Designing a minibinder against a YciI-related protein from Alcanivoracaceae

A binder at this site has to cover greasy side chains while accommodating the charges that lie among them. The target, a YciI-related domain-containing protein from Alcanivoracaceae, offers leucines and alanines interspersed with arginines and acidic residues. Burying the nonpolar surface is generally favorable, but a charged group stripped of water needs a partner in return.

Target sequence: MKYLCLVYIDEQRLAALPRQALDRLAADSAAYDSALQQRHCVLDARCLRSAQLATTVRPGHPDANVPLITDGPYADTSEQLSGYMLIEAGDLDQAIRIAAQIPAGALGCVEIRPLGP

Starting binder, 63 residues: SDEEVEELLEEFRPFVSNDEGLIIIAFVLKLKKLGKSKKEIEKIADELEKKMEEEKKKKKLNQ

The two are predicted to dock like this:
Amino acid sequence: MKYLCLVYIDEQRLAALPRQALDRLAADSAAYDSALQQRHCVLDARCLRSAQLATTVRPGHPDANVPLITDGPYADTSEQLSGYMLIEAGDLDQAIRIAAQIPAGALGCVEIRPLGP
Amino acid sequence: SDEEVEELLEEFRPFVSNDEGLIIIAFVLKLKKLGKSKKEIEKIADELEKKMEEEKKKKKLNQ
């Protein structure tokens, strides 16, 4: 069964890390991704750029036909979507075990979404 | 200023050896604190990413 792991990070906490801690987090993240790829349970994974570079588009109502375009993410929250991992897992319990070990998740959370048809 | 951006680029230079996504996020936030616009930040982040790719290539050639 396929699950999308959505990694949310408090970007202020990330930016405040001492250089050594940031280096370790990046190294741990790369090692974990490599380990998961060797297990053939990762179908796709990407780190996004900062939510500060996001653009939010709300299509218009059909009658108005004018989209609303704003700078920034759609939600004004401390934890912002910063990456994703599409995984193949036998069940949700396995997906939880995979997500719980994502190193960057310690700076926020990981939301697990089963894929729709 | 250009000097502040160059100092920041030098601060991040040692991170060139691994997955750079989290590093780029941290870098962008520091640029935002320096008052750079979204367009400026995108250009400067692209520059850091290119430097990181160049350092990866140098390491492969020296192996």
């Amino acid at each position: 069964m396929k699950y999308l792991c959505l990694v949310y990070i408090d970007e202020q906490r990330l930016a405040a890390l001492p250089r050594q801690a940031l280096d370790r987090l990046a190294a741990d993240s790369a090692a974990y991704d490599s380990a998961l790829q060797q297990r053939h349970c990762v179908l796709d994974a990407r780190c996004l750029r900062s939510a500060q570079l996001a653009t939010t588009v709300r299509p218009g109502h059909p009658d108005a036909n004018v989209p609303l375009i704003t700078d920034g993410p759609y939600a004004d929250t401390s934890e912002q979507l910063s990456g994703y991992m599409l995984i193949e897992a036998g069940d949700l319990d396995q997906a939880i075990r995979i997500a719980a070990q994502i190193p960057a998740g310690a700076l926020g959370c990981v939301e697990i979404r089963p894929l729709g048809p | 200023s250009d000097e502040e951006v160059e100092e920041l680029l030098e601060e991040f230079r040692p991170f060139v050896s691994n997955d750079e996504g989290l590093i780029i996020i941290a870098f962008v936030l520091k640029l935002k604190k320096l008052g750079k616009s979204k367009k400026e930040i995108e250009k400067i982040a692209d520059e850091l990413e290119k430097k990181m790719e160049e350092e990866k290539k140098k390491k492969k050639l020296n192996q």

Nothing here was measured in an experiment: all structures and effects on binding are computational predictions.

The binder has three helices, with a loop between the first two that lies against the target. Each candidate is made from the reference, the best design so far, and compared with it. Mutations always refer to the binder, and the starting design is the first reference.

Candidate 1. I25V/E42S scores level with the reference. In helix 2, Ile25 packs against target Glu11, Leu14, Arg49 and Ser50, and valine, one carbon shorter, keeps all but Glu11. In helix 3, Glu42 rests on target Leu53, which serine only grazes. Together these trims appear to cost little, but neither is carried forward.

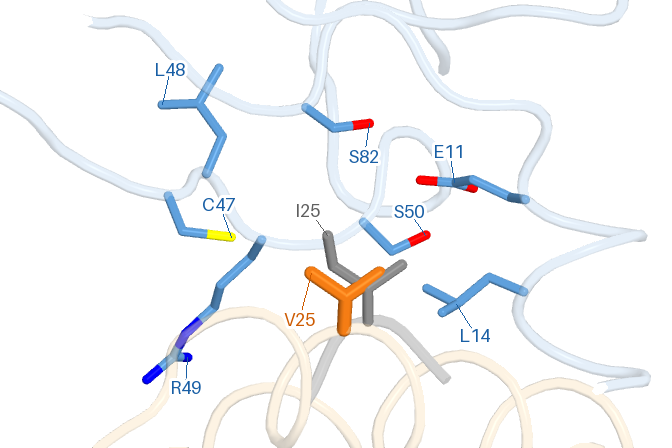
I25V near target Glu11, Leu14, Arg49 and Ser50, with the old side chain in gray, the new one in orange and target residues in blue. Each close-up shows one of several predicted models, with close polar atoms joined by dashes; some don't hold up in repeat predictions, and the text doesn't count them.

Candidate 2. N18G/V28S/I44L is predicted to stabilize the complex. Loop residue 18 only skims the target, as either asparagine or glycine. In helix 2, Val28 packs on target Ser50 and Leu53, whereas Ser28 hydrogen-bonds through its backbone to target Gln52. Position 44, in helix 3, makes no lasting contact in either form. Elsewhere, binder Phe15 trades target Arg19 for Ala26, binder Ala26 meets target Leu22, and binder Lys32 reaches target Gln52, while a few other contacts lapse. This suggests that the binder settles slightly differently, though the comparison cannot apportion the credit. All three mutations enter the reference.

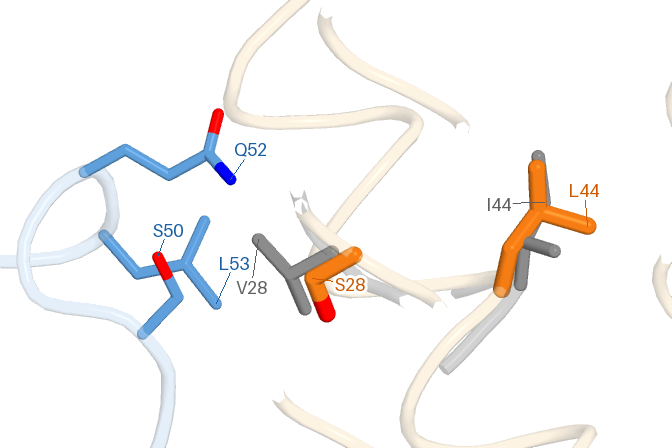
V28S and I44L, shown with target Ser50, Gln52 and Leu53.

Candidate 3. I23P/A26P scores below the reference. Both positions are in helix 2. Ile23 covers target Leu22 and Ala26, but Pro23 hardly reaches Leu22, and Pro26 lies on target Leu14 and Ala15 instead of Leu22. Binder Leu22 also loses target Ala104. Proline lacks the amide hydrogen used in helical hydrogen bonding, so the pair may distort the helix as well as remove useful packing.

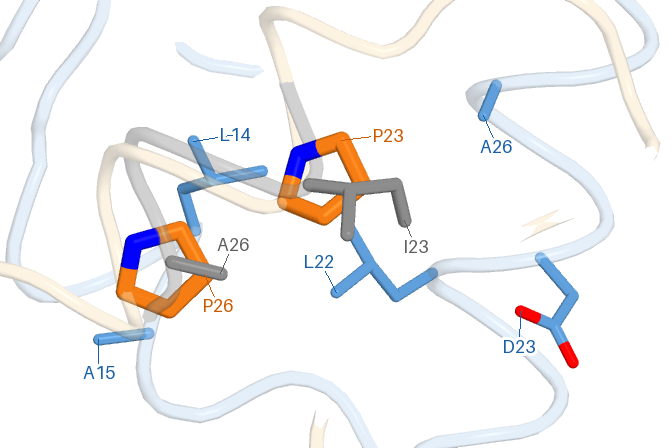
I23P and A26P beside target Leu14, Ala15, Leu22 and Ala26.

Candidate 4. G18N, which restores the original loop residue, is expected to hurt. Gly18 lightly brushes target Ala26, Ala27 and Ala30, and Asn18 brushes only Ala30. The more telling changes are nearby: binder Phe15 leaves target Ala26, and binder Asp19 loses a backbone-to-backbone hydrogen bond with that same alanine. Glycine probably allows the loop a shape or a closeness that asparagine does not. This single reversal supports a real contribution from Gly18, which stays.

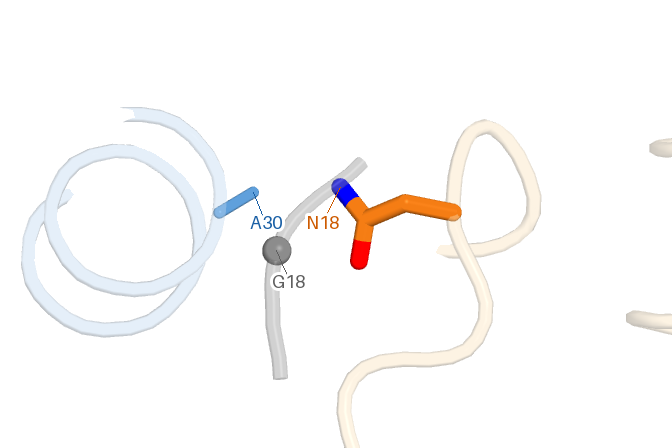
G18N near target Ala30, with the old binder laid onto the new pose.

Candidate 5. A26D/L29D is predicted to destabilize the complex. On helix 2, Asp26 still touches target Leu22, as the alanine does, while Asp29 keeps Leu29's contact with target Ala15 but not the one with Glu11. Aspartate is a poor helix former and holds its charge close to the backbone. Pressing that charge against a leucine could be costly, although the two mutations are not tested apart.

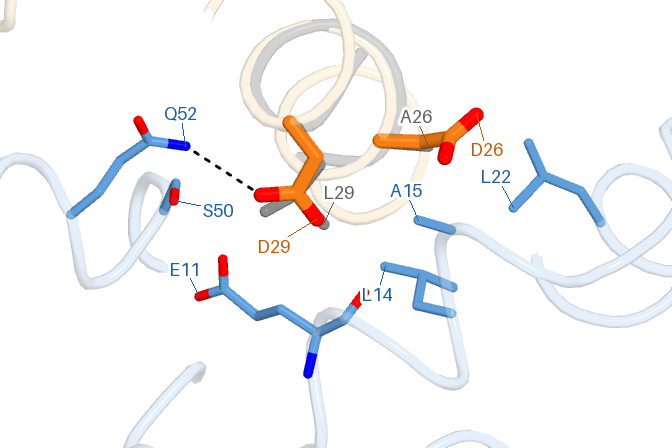
A26D and L29D with target Glu11, Leu14, Ala15 and Leu22.

Candidate 6. L29E/E42A scores above the reference. Where Leu29 packs on target Glu11 and Ala15, Glu29 packs on Gln12 and Ala15, with its charge close to that of Glu11. Ala42 preserves the contact that Glu42 makes with target Leu53. Binder Ala26 additionally reaches target Ala15, and binder Ala45 reaches target Arg49. Alanine suits both a helix and a leucine neighbor, and the added packing may outweigh the repulsion between the glutamates. Both mutations are kept, without showing that the charge at 29 is itself useful.

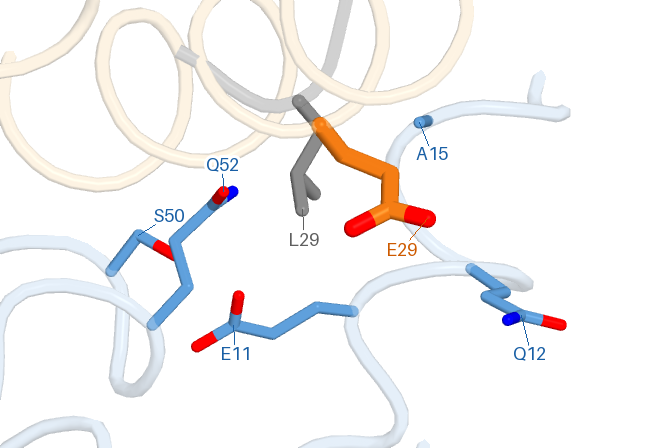
L29E among target Glu11, Gln12 and Ala15.

Candidate 7. With F12L, the design scores below the reference. Phe12, in helix 1, has only a glancing contact with target Arg19 and Leu22, and leucine has no persistent contact at all. So small a loss does not readily explain the result. The aromatic ring may instead support the binder's own fold next to the loop, and it is retained.

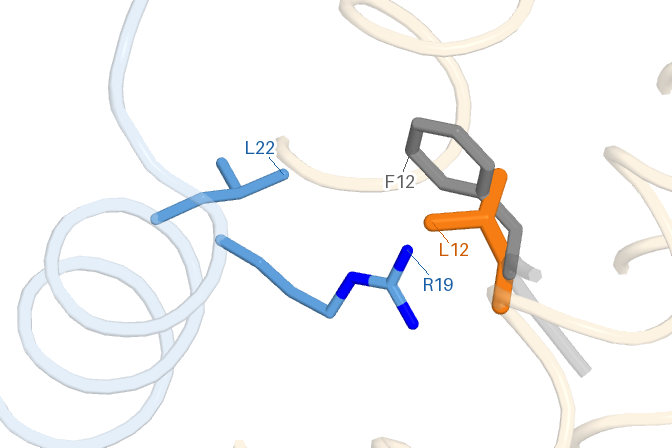
F12L with target Arg19 and Leu22.

Candidate 8. P14D is expected to help. In the reference, Pro14 of helix 1 makes no stable contact, while aspartate just reaches target Arg19. Binder Phe15 gains packing on target Arg19 and Leu22, binder Lys30 gains target Ala15, and binder Ile25 loses target Arg49. A negative charge near an arginine is plausibly favorable even without a salt bridge, and removing proline may let the neighboring loop settle better. Asp14 joins the reference.

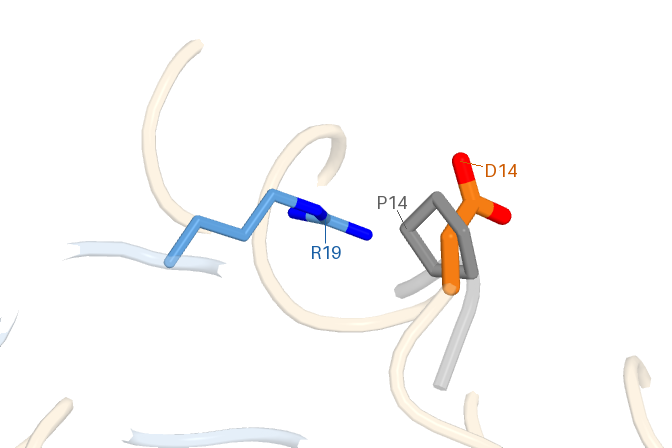
P14D next to target Arg19.

Candidate 9. S17K/L22H/K38H scores far below the reference. Loop position 17 merely skirts the target before and after. In helix 2, Leu22 packs on target Leu25 and Ala104, whereas His22 contacts Leu14, Cys47 and Ala104, putting a polar ring in largely nonpolar surroundings. In helix 3, Lys38 lies on target Leu53, hydrogen-bonds to Thr55 and the Ala54 backbone, and forms a salt bridge with Asp71. Histidine, shorter and mostly uncharged, exchanges all of this for packing and a hydrogen bond at target Gln52. Either histidine could account for much of the drop.

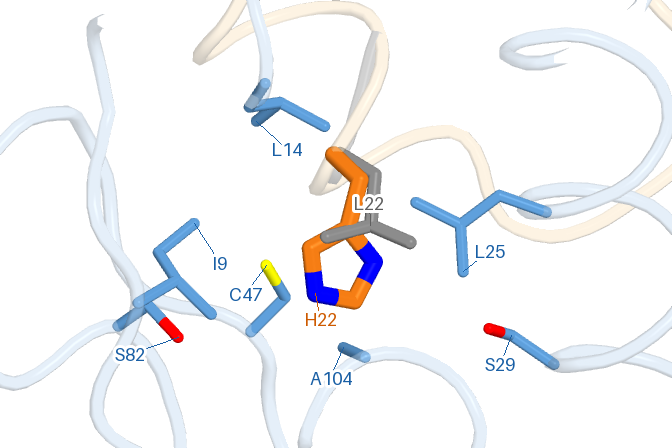
L22H amid target Leu14, Leu25, Cys47 and Ala104.

Candidate 10. K30V leaves predicted binding about unchanged. Lys30, in helix 2, packs on target Ala15 and hydrogen-bonds to its backbone, while valine scarcely touches it. Binder Glu11 swaps a hydrogen bond from its backbone to target Arg19 for a salt bridge, and binder Phe15 and Leu22 each lose some packing. Either these changes offset one another or the lysine's bond is worth little. The reference keeps Lys30.

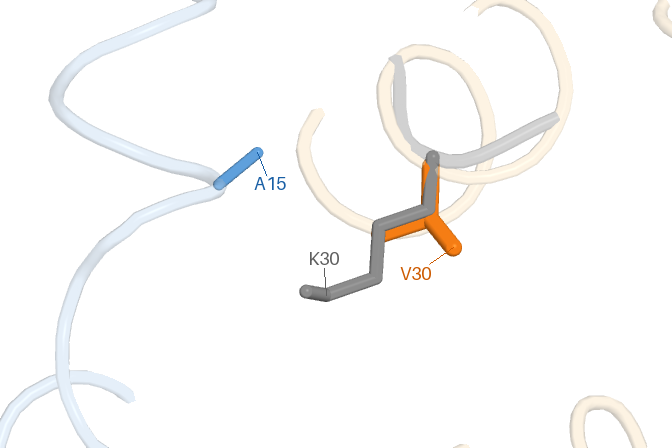
K30V beside target Ala15.

Candidate 11. D46G/E49D is expected to hurt. Asp46 and Glu49, both on helix 3, form salt bridges with target Arg49. The shorter Asp49 maintains its bridge, but Gly46 cannot, and binder Ala45 also loses its packing on the arginine. Weaker charge pairing is a likely cause, perhaps compounded by glycine's tendency to loosen a helix.

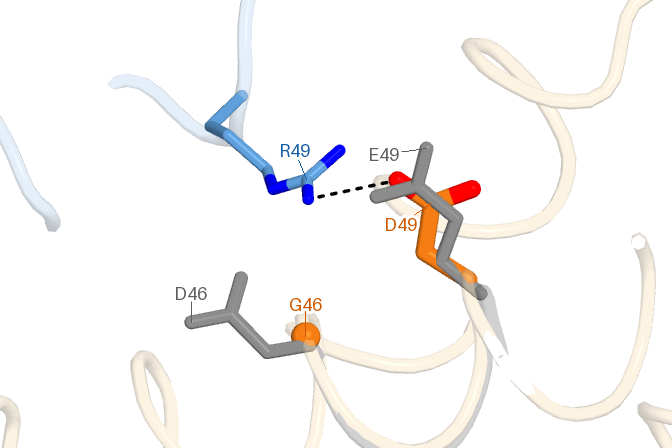
D46G and E49D with target Arg49.

Candidate 12. G21D/A26E/K38D is predicted to destabilize the complex severely. No reliable pose emerges, so only the old contacts can guide an explanation. Binder Gly21, in helix 2, just touches target Cys47, and binder Ala26 nestles among target Leu14, Ala15 and Leu22. Both would have to fit a larger, charged group, while Asp38 would face target Asp71 with a like charge. Any of these could disrupt the interface.

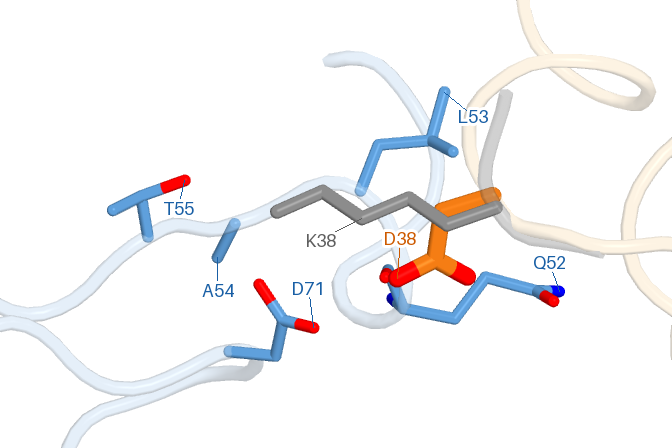
K38D near target Leu53, Ala54, Thr55 and Asp71, with the variant laid onto the earlier design's pose.

Candidate 13. E7A/V16T scores about the same as the reference. Neither position 7 in helix 1 nor position 16 in the loop holds a contact with the target, before or after. Removing a charge at one and adding a hydroxyl at the other has no evident net effect, and the pair is not adopted.

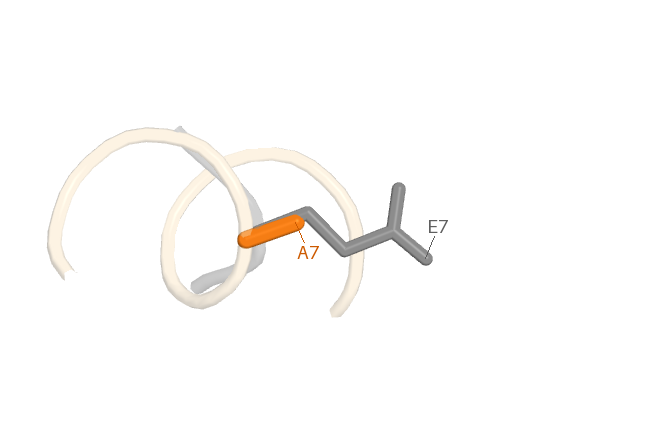
E7A, with no target residue close enough to be drawn.

Candidate 14. V16T alone is expected neither to help nor to hurt. Threonine has much the same branched shape as valine and likewise stays off the target. The loop seems to tolerate the added polarity, and Val16 remains.

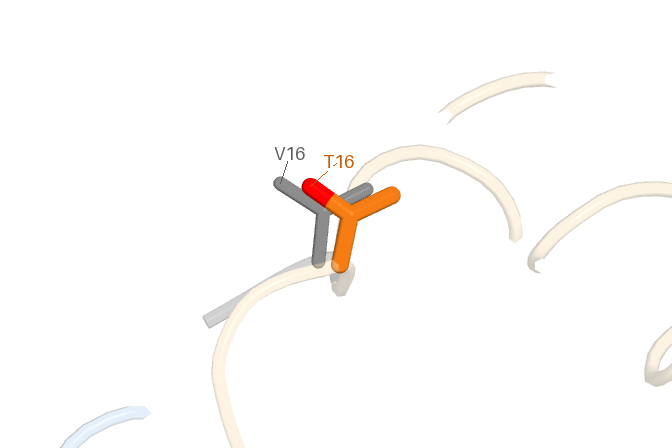
V16T, with no target residue near enough to show.

Candidate 15. E7A alone also scores on a par with the reference, which keeps Glu7. Neither side chain engages the target. With both mutations neutral separately, their neutral combination is unlikely to hide a gain cancelled by a loss.

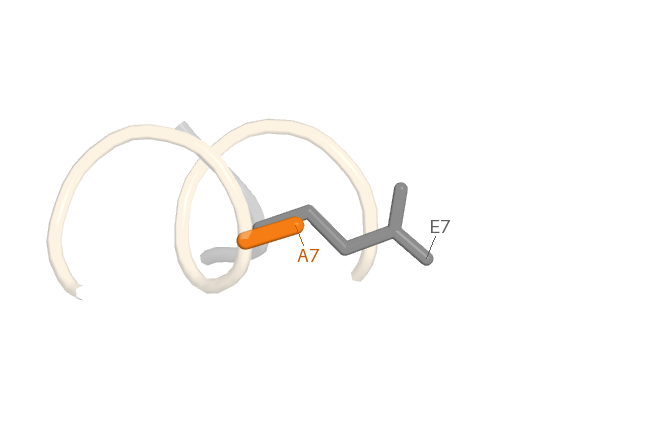
E7A, without any target residue in drawing range.

Candidate 16. A26I is predicted to destabilize the complex. Isoleucine touches the same target residues as alanine: Leu14, Ala15 and Leu22. However, binder Leu22 shifts off target Ala104 and gains Leu14, and the backbone hydrogen bonds from binder Glu11 to target Arg19 and from binder Asp19 to target Ala26 disappear. The extra bulk probably pushes the partners out of register. A need for a small, helix-friendly residue would also fit the candidates carrying proline, aspartate or glutamate here.

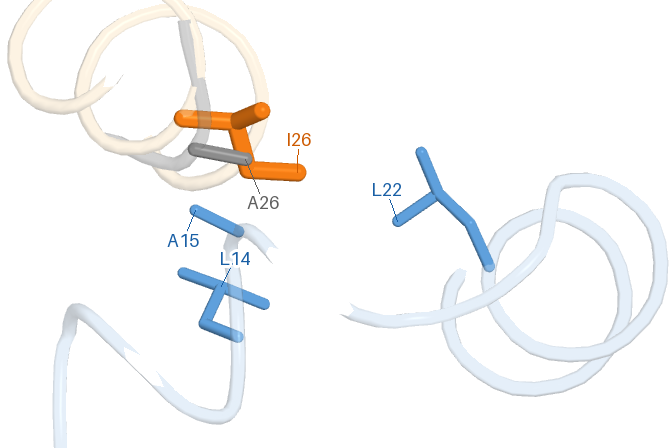
A26I against target Leu14, Ala15 and Leu22.

Candidate 17. D19F/K38R scores below the reference. In the loop, Phe19 spreads across target Ala26, Ser29 and Ala30 but lacks Asp19's backbone hydrogen bond to Ala26. Arg38 preserves the lysine's interactions and adds hydrogen bonds to the backbone of target Gln52 and Leu53. Binder Ala26, meanwhile, loses target Leu22. The richer contacts do not explain the decline, which may reflect an altered loop fit, and neither mutation can be blamed alone.

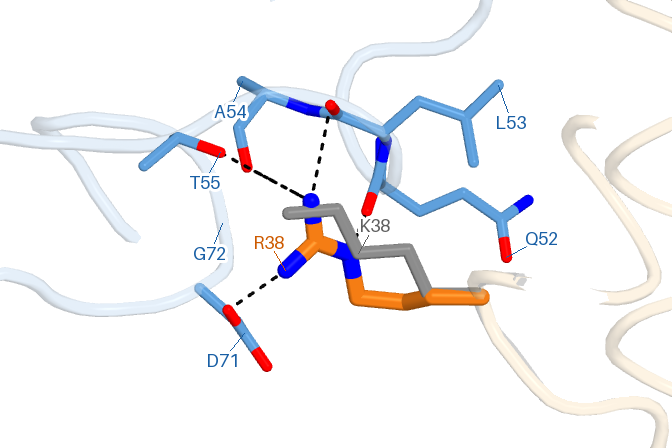
K38R with target Gln52, Leu53, Ala54, Thr55 and Asp71.

The best design overall is candidate 8, carrying P14D/N18G/V28S/L29E/E42A/I44L. It scores far above the starting design, and its interface is predicted with confidence.

Final binder: SDEEVEELLEEFRDFVSGDEGLIIIAFSEKLKKLGKSKKEIAKLADELEKKMEEEKKKKKLNQ

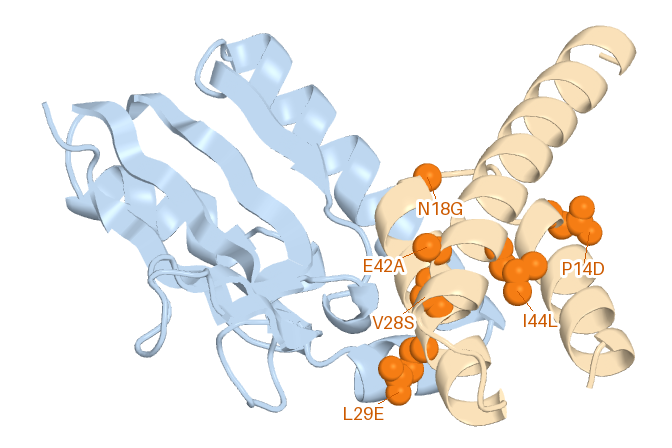
The final complex, with the target in pale blue, the binder in pale orange and side chains that differ from the start as orange spheres.

For this target, the predictions favor a closely fitted nonpolar center on helix 2. Binder Leu22 covers target Leu25 and Ala104, Ile23 covers target Leu22 and Ala26, and Ile25 covers target Leu14, while binder position 26 does best as a small alanine. In and around the loop, they favor glycine at 18, aspartate over proline at 14 and phenylalanine over leucine at 12. That arrangement has binder Phe15 lying on target Arg19, Leu22 and Asp23, and the backbone of binder Asp19 bonded to target Ala26.

On helix 3, the favored designs pair charges: Lys38 reaches target Asp71 and Thr55, and Asp46 and Glu49 meet target Arg49, while Ile41 and Ala42 pack on target Leu53. Binder positions 7, 16 and 30 tolerate the substitutions tried. The clearest thing to avoid is bulk at 26. Evidence from combined mutations also argues against prolines or buried charges at the center of helix 2, a polar ring at 22, a short or acidic residue at 38, and losing the acid at 46.